The target is the ascorbate-specific PTS system EIIA component from Anaerolineales.

Target sequence: MLSKYLSPQAILLQVPVKDWKEAVEMGGALLVDTGKCEPRYVDAMVRAVQDLGPYMVLAPGLSLAHARPEDGALQVGMSIVSLSTPVDFGSEANDPVQLVISFCGIDHSSHIEMLKSLAEFLVVEENQNLLKSSNSIEEILKAFQ

Starting minibinder: SDIKEWKELKKEFDELKKKFSPEETKDIIEIYKIMIGEEPDSDNIKGDIQVLKGLIQHLYFLQ

The two are predicted to dock like this:
């Protein structure tokens, strides 16, 4: 299911970043580069964290970065960035973050369906651990099949 | 208290999901169950509060 929305070009593993903003921008750039959203969608993701705080940090070490479909989503898509050095998003309960998954949906239903599919995948602890620690894009892609 | 905050957020979540279609509401309820379960974890209620706040913000974004 999720495998059709994730390409090898949307995966970066063990990346060094300075802060959460750079991490979110990197995940967003992968969505832009693979044709899933316009650059303004990435700007909207950053603004959401700035304005609303780290609401997307839903589990220890994990961010599900997104904006609204109206903010420039073009296709249903996702990107994965794992961080070599975890960064703080400002979540008292779940910082520091080492895994940033970004996604977009083209409407409310596809957005909610993507969130559900990601939740189903990520509730399995082995899947989270794989995404956080793997150095192999092929291994990541196989886990989504 | 954390329990009082949880109850207020749960009430807000329950009201907000009514603004979605029946099909969307089914998925929203399932996401809640996956991420939190039927009851908040007493050992990590602050974490469950953060998750519920995030779900509420997701729903507001889609309004």
């Amino acid at each position: 299911m999720l495998s059709k929305y994730l390409s090898p070009q949307a995966i970066l593993l063990q990346v060094p970043v300075k802060d959460w903003k750079e991490a979110v921008e990197m995940g967003g750039a992968l969505l832009v580069d693979t044709g899933k959203c316009e650059p303004r969608y990435v700007d909207a993701m950053v603004r959401a964290v700035q304005d609303l705080g780290p609401y997307m940090v839903l589990a220890p070490g994990l961010s599900l970065a997104h904006a609204r479909p109206e903010d420039g989503a073009l296709q249903v898509g996702m990107s994965i960035v794992s961080l070599s050095t975890p960064v703080d998003f400002g979540s008292e309960a779940n910082d520091p973050v080492q895994l940033v998954i970004s996604f977009c949906g083209i409407d409310h239903s596809s957005h909610i369906e993507m969130l559900k599919s990601l939740a189903e995948f990520l509730v399995v602890e082995e899947n989270q651990n794989l995404l956080k620690s793997s150095n192999s894009i092929e291994e990541i892609l196989k886990a989504f099949q | 208290s954390d329990i009082k905050e949880w109850k207020e957020l749960k009430k807000e979540f329950d009201e907000l999901k009514k603004k979605f279609s029946p099909e969307e509401t089914k998925d929203i309820i399932e996401i809640y169950k996956i991420m939190i379960g039927e009851e908040p974890d007493s050992d990590n209620i602050k974490g469950d509060i953060q998750v519920l706040k995030g779900l509420i913000q997701h729903l507001y974004f889609l309004q």

All structures and outcomes here come from computational prediction and have not been tested experimentally.

## Step 1

Where does the binder variant p.Ile34Lys/p.Gln50Leu stand relative to the starting design?

Prediction: Far behind, with no reliable pose. The binder's Ile34 rests against target Ala119, Glu120 and Val123, and its Gln50 hydrogen-bonds to the backbone of target Pro54. Lysine may suit that partly greasy patch poorly, and leucine cannot make the bond.

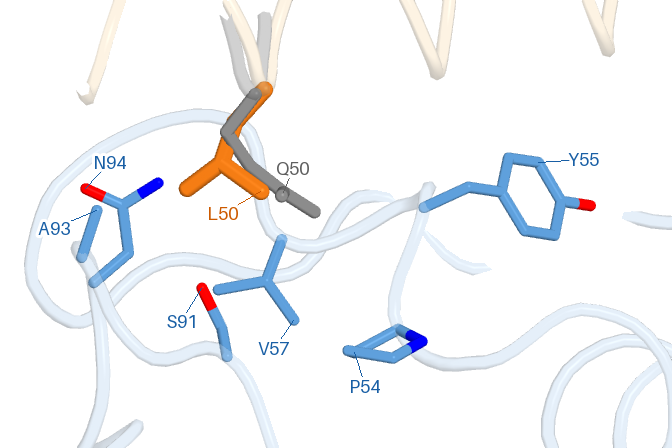
The p.Gln50Leu variant overlaid on the earlier pose near Pro54, with the old side chain gray, the new one orange and target residues blue. The close-ups each come from a single predicted structure, whose polar contacts are dashed; a bond that most other predictions lack is treated as absent in the text.

## Step 2

Is p.Glu24Trp/p.Val51Ile positive, negative or null for affinity?

Prediction: Strongly negative, most likely, and no convincing complex forms. Glu24 hydrogen-bonds to the target's Ser109 and touches its Ile112, while Val51 meets target Leu58. Both replacements are larger, so crowding is plausible.

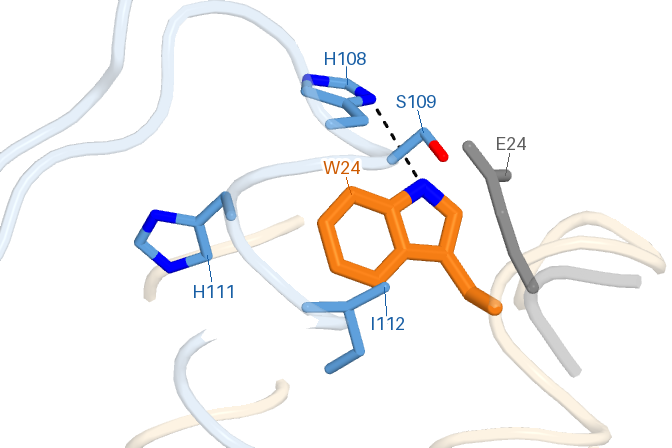
p.Glu24Trp beside target Ser109 and Ile112.

## Step 3

Is p.Asp27Asn/p.Leu62Tyr a downgrade?

Prediction: No, essentially a lateral move. Asn27 trades a salt bridge with target Lys116 for a hydrogen bond. Tyr62 keeps leucine's contacts with target His108, His111 and Ile112 and adds His66, but the binder's Glu24 loses its bond to Ser109. Gains and losses may cancel, and the starting design remains the current lead.

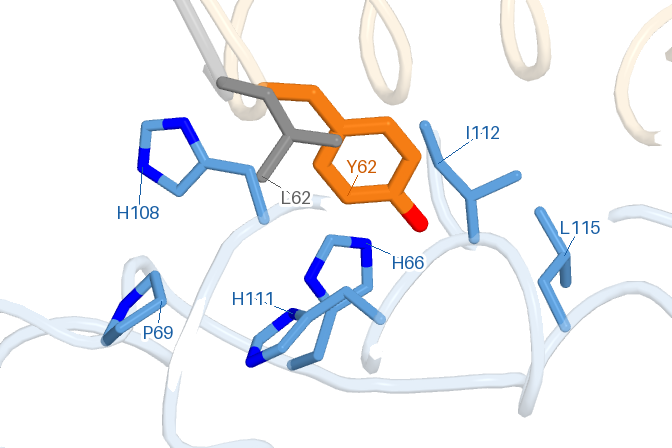
p.Leu62Tyr among target His66, His108, His111 and Ile112.

## Step 4

How would a binder carrying p.Ile34Leu/p.Asp48Gln/p.Gln50Glu compare?

Prediction: Higher affinity, and it becomes the current lead. Leu34 covers the same patch as isoleucine, and position 48 makes no lasting contact either way. Glu50 leaves target Pro54 for a nearby loop, hydrogen-bonding to Ser91 and the backbone of Glu92 and Ala93. Backbone amides suit a carboxylate, though the three mutations share the credit.

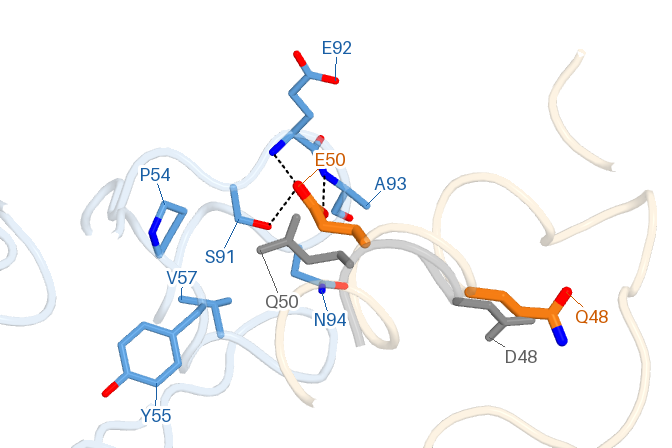
p.Gln50Glu and p.Asp48Gln, with target Ser91, Glu92 and Ala93.

## Step 5

What happens to affinity with p.Ile31Asn/p.Val51Ala?

Prediction: It falls sharply, and the binder's placement becomes uncertain. Ile31 lies against target Leu115 and Lys116, and Val51 against Leu58. Making one polar and shortening the other probably removes hydrophobic packing on both binding helices.

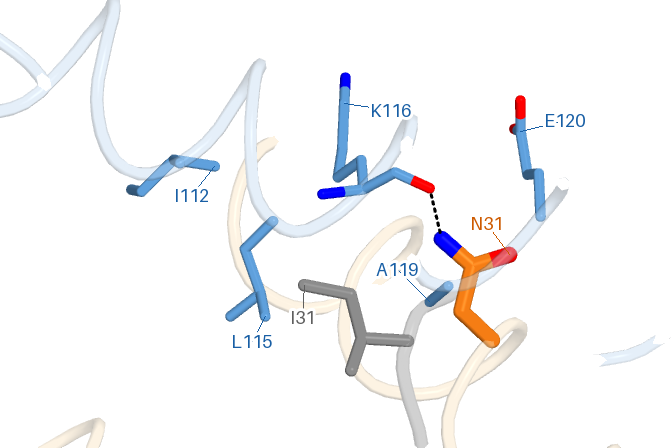
p.Ile31Asn facing target Leu115 and Lys116.

## Step 6

Claim: p.Ile28Val/p.His58Tyr/p.Phe61Leu binds better than the current lead. Agree or disagree?

Prediction: Disagree; it binds far worse, without a dependable pose. Ile28 touches target Ile112, and His58 hydrogen-bonds to target His66. Phe61 spans the target's Ala48, Leu52 and His66 through Arg68. Shrinking positions 28 and 61 could leave gaps, but the three effects cannot be separated.

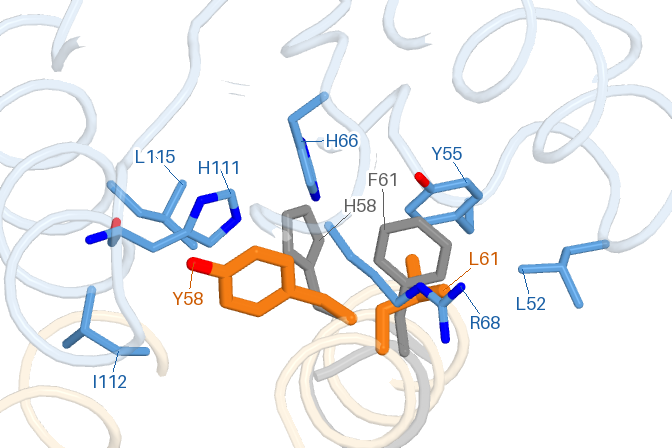
p.His58Tyr and p.Phe61Leu near target Leu52, His66 and Leu115.

## Step 7

Where does p.Leu34Phe/p.Glu50Phe stand against the current lead?

Prediction: Far behind, with no settled docking. Phe50 cannot reproduce glutamate's hydrogen bonds to the target's Ser91 loop, and a rigid ring at 34 may fit poorly against target Ala119 and Val123.

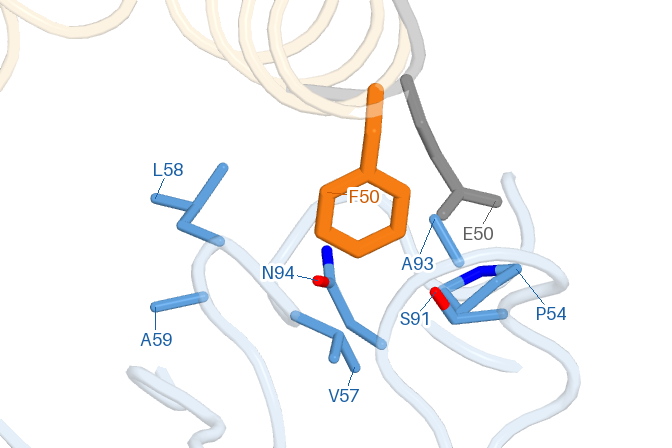
The p.Glu50Phe variant overlaid on the earlier pose, near target Ser91 and Ala93.

## Step 8

Is p.Ile31Val/p.Glu50Lys positive, negative or null for affinity?

Prediction: Very negative, most likely; no trustworthy pose emerges. Valine offers target Leu115 less surface than isoleucine, and lysine cannot accept the hydrogen bonds that Glu50 takes from the target loop. Either could be responsible.

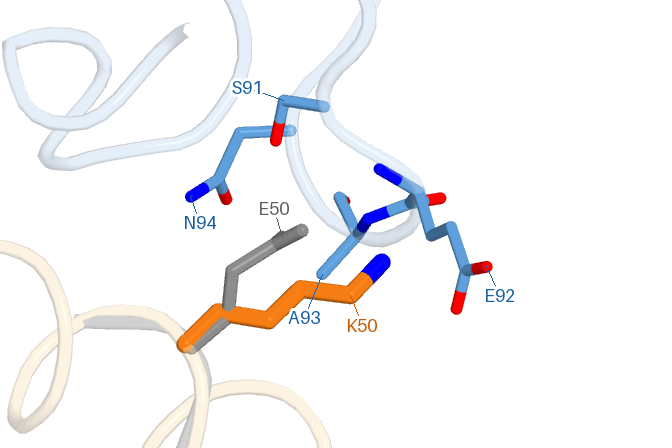
The p.Glu50Lys variant overlaid on the earlier pose, beside target Ser91 through Asn94.

## Step 9

Should p.Glu30Gly/p.Ile31Phe/p.Phe61Leu count as a downgrade?

Prediction: Yes, a large one, with no clear binding mode. Glycine removes Glu30's possible repulsion with target Glu120, but also its packing on Lys116, and tends to weaken helices. Phe31 may crowd target Leu115, while Leu61 again gives up the broad aromatic face.

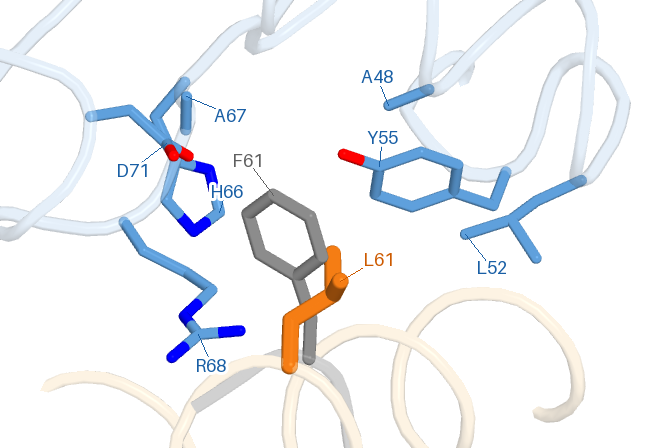
p.Phe61Leu near target Ala48, Leu52 and Arg68.

## Step 10

How would a version with p.Glu24Lys/p.Met35Lys/p.His58Phe compare?

Prediction: Much lower affinity, and the pose is unresolved. Lys35 puts a charge where methionine meets target Leu58 and Ala119, probably at a cost. Lys24 replaces the hydrogen-bond partner of target Ser109, and Phe58 cannot bond to target His66.

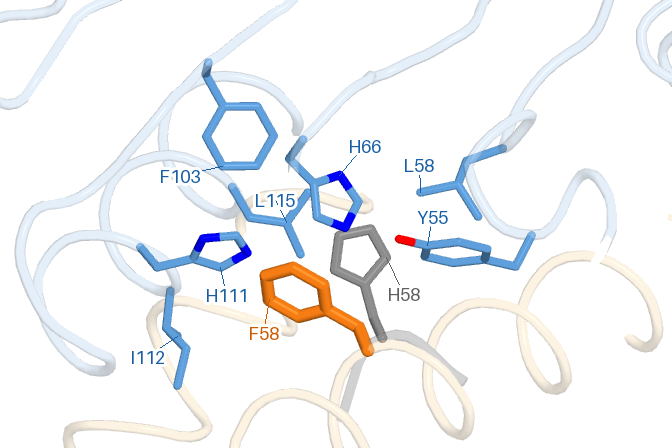
The p.His58Phe variant overlaid on the earlier pose, near target His66 and Leu115.

## Step 11

What happens to affinity when p.Asp43Lys/p.His58Tyr is introduced?

Prediction: It rises substantially, giving a new lead. Tyr58 keeps histidine's packing on target His66 and Leu115 and reaches His111 and Ile112. It gives up the His66 hydrogen bond but bonds to His111 and the backbone of His111 and Ile112. Loop position 43 has no stable target contact before or after, so tyrosine is the likelier contributor. This suggests that its companion mutations caused the trouble in step 6.

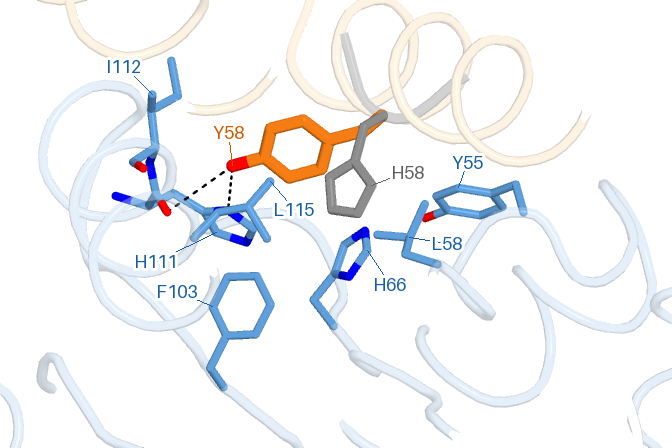
p.His58Tyr among target His66, His111, Ile112 and Leu115.

## Step 12

Claim: p.Asp27Glu/p.Tyr58Phe is a better binder. Agree or disagree?

Prediction: Disagree; it is about equal, and the current lead stays. Phe58 loses tyrosine's hydrogen bonds but adds packing on target Phe103, which may compensate. Glu27 loses the salt bridge to target Lys116 and approaches the like-charged Glu113, while Glu24 lets go of Ser109. The contacts do not fully explain why these losses cost so little.

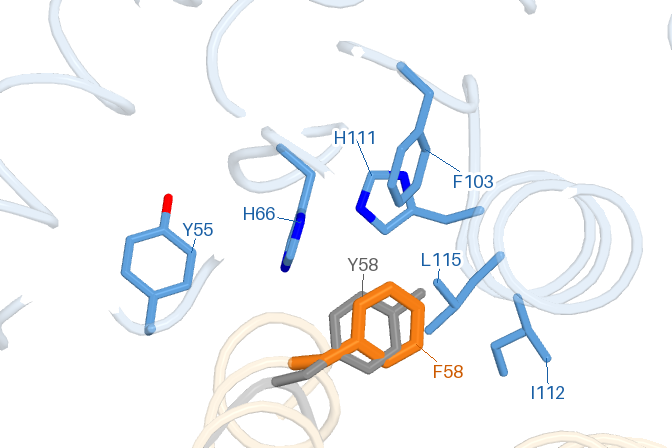
p.Tyr58Phe near target Phe103 and His111.

## Step 13

Where does p.Glu24Ile/p.Leu34Phe stand?

Prediction: Far behind the current lead. Ile24 still touches target Ser109 and Ile112, but its side chain cannot hydrogen-bond. Phe34 keeps target Ala119 and Glu120 and loses Val123. As in step 7, the ring may be a poor fit here, though it is never tried alone.

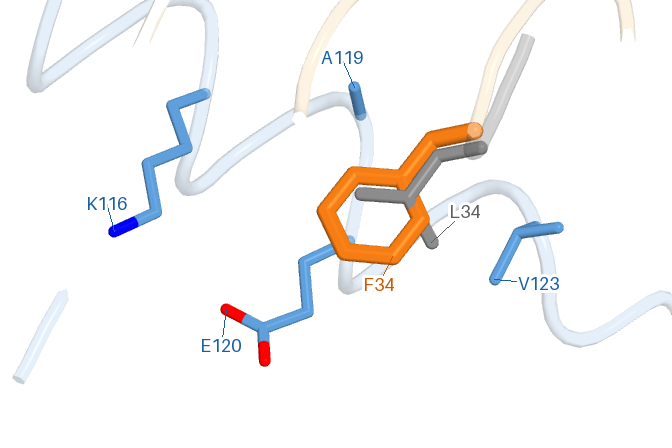
p.Leu34Phe beside target Ala119, Glu120 and Val123.

## Step 14

Is p.Glu50Leu/p.Phe61Tyr positive, negative or null for affinity?

Prediction: Positive, most likely, and both mutations join the current lead. Leu50 drops the loop hydrogen bonds and simply rests on target Ala93. Tyr61 touches the same target residues as phenylalanine, and Glu24 gains contact with His108. These contacts do not readily explain the gain. Leucine's acceptability here does point toward Lys34 as the problem in step 1.

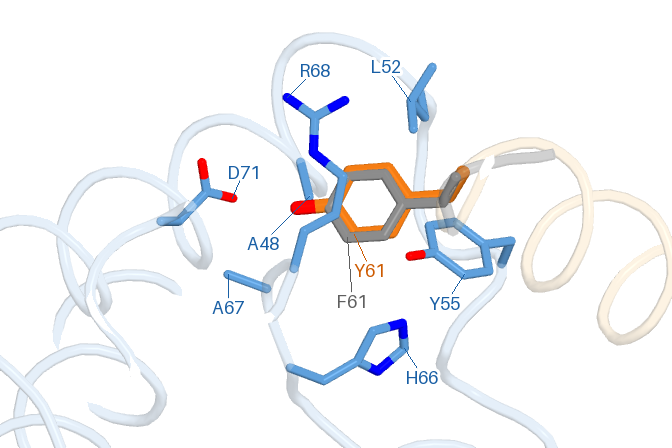
p.Phe61Tyr against target Ala48, Leu52, His66 and Arg68.

## Step 15

Is p.Asp27Ser/p.Gln57Lys/p.Tyr58Val a downgrade?

Prediction: Yes, a steep one. Val58 keeps target Tyr55 and His66 but no longer reaches His111, Ile112 or Leu115, probably leaving a hollow. Ser27 swaps the Lys116 salt bridge for a hydrogen bond to target Glu113. Lys57 touches Tyr55 as glutamine does, while the binder's Val51 loses target Leu58.

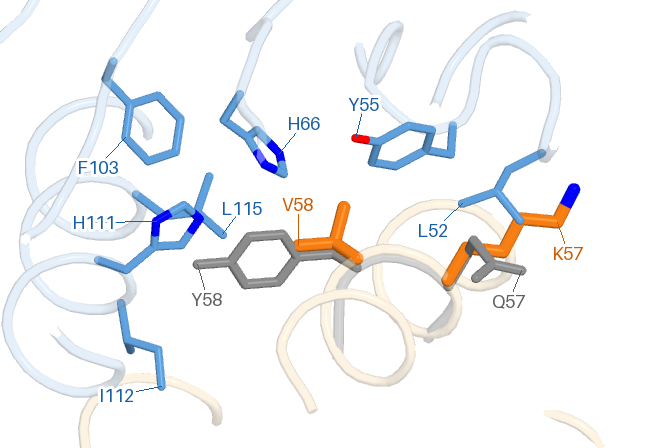
p.Tyr58Val and p.Gln57Lys near target Tyr55, His66 and His111.

## Step 16

How would a binder differing only by p.Ile31Leu/p.Gln57Tyr compare?

Prediction: Far lower affinity, with no credible pose. Tyr57 adds bulk beside target Tyr55, and Leu31 changes the branching against target Leu115 and Lys116. Every replacement of Ile31 has come in a much weaker variant, hinting at a shape-specific fit, though always alongside other mutations.

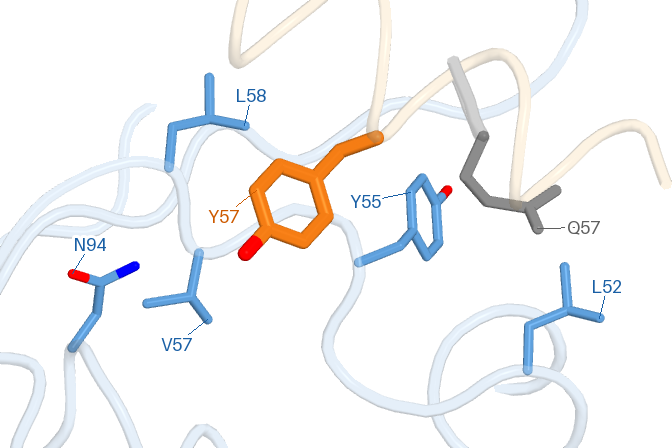
p.Gln57Tyr near target Leu52 and Tyr55.

## Step 17

What does p.Tyr58Phe/p.Leu62Met do to affinity?

Prediction: Affinity drops steeply. Phe58 gains target Phe103 but loses Tyr55 and His111, along with its hydrogen bonds. Met62 keeps the backbone bond to target His108, yet leaves Ile112 and reaches Arg68 and Pro69. Since Phe58 is tolerated in step 12, the methionine or the altered surroundings may matter.

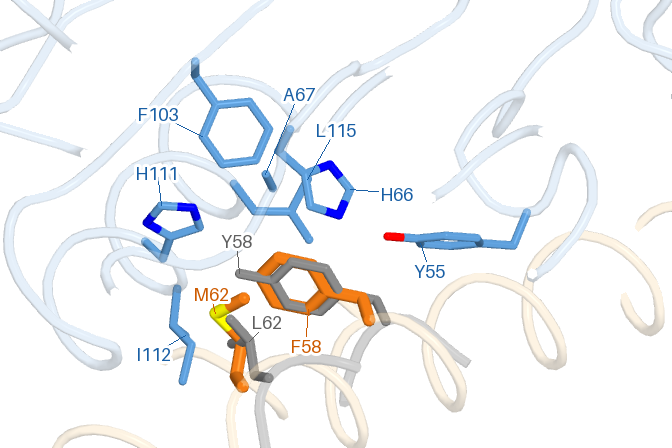
p.Tyr58Phe and p.Leu62Met near target His66, His111 and Ile112.

## Step 18

Claim: p.Asp27Tyr/p.Met35Val/p.Tyr61Gln improves on the current lead. Agree or disagree?

Prediction: Disagree; it binds far worse, and in a different pose. Tyr27 leaves target Lys116 for Leu52 and Arg68, which Tyr61 had covered. Gln61 instead bonds to the backbone of target Gly90 and Glu92, and Val35 meets Leu115 in place of Leu58 and Ala119. Losing the ring at 61 may help unseat the binder.

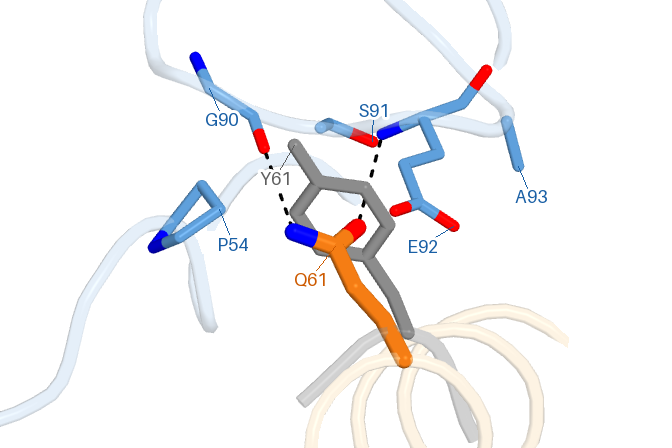
p.Tyr61Gln near target Gly90 and Glu92, with the old binder overlaid on the new pose.

## Step 19

Where does p.Phe20Leu/p.Leu50Phe/p.Tyr58Phe stand?

Prediction: Far behind the current lead. Leu20 only grazes target Ile112, which phenylalanine covers. Phe50 keeps target Ala93 and adds Asn94, while Phe58 loses its hydrogen bonds and contact with Tyr55. Thinner packing and lost bonds may add up.

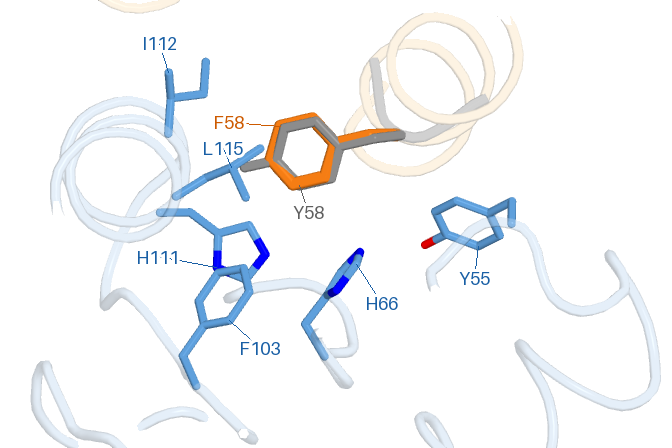
p.Tyr58Phe among target His66, His111 and Leu115.

## What the target wants

The best design comes from step 14 and carries p.Ile34Leu/p.Asp43Lys/p.Asp48Gln/p.Gln50Leu/p.His58Tyr/p.Phe61Tyr. It is predicted to bind far better than the start, with a confidently modelled interface.

Final sequence: SDIKEWKELKKEFDELKKKFSPEETKDIIEIYKLMIGEEPDSKNIKGQILVLKGLIQYLYYLQ

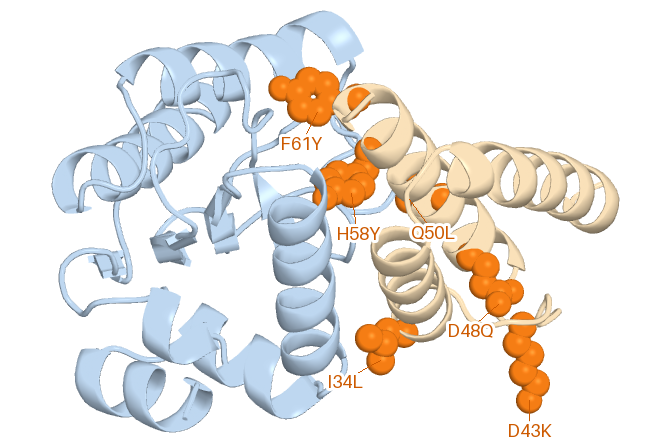
The final complex, with the target pale blue, the binder pale orange and side chains that differ from the start as orange spheres.

The predictions favor two aromatic anchors on the binder's third helix. Tyrosine at 58 packs among target His66, His111, Ile112 and Leu115 and adds hydrogen bonds; phenylalanine matches it in only one combination. A ring at 61 covers target Ala48, Leu52 and His66 through Arg68.

Around these, they favor hydrophobic side chains: binder Phe20, Ile28 and Leu62 on target Ile112, Ile31 on Leu115, Leu34 on Ala119, and Met35 and Val51 on Leu58. On the polar side, the best design keeps Glu24 bonded to target Ser109 and Asp27 paired with Lys116. Position 50 accepts either glutamate or leucine.

The predictions argue against lysine at 34 or 35, phenylalanine at 34, smaller side chains at 58 or 61, and replacing Ile31. Because mutations always come in groups, each of these preferences remains an inference.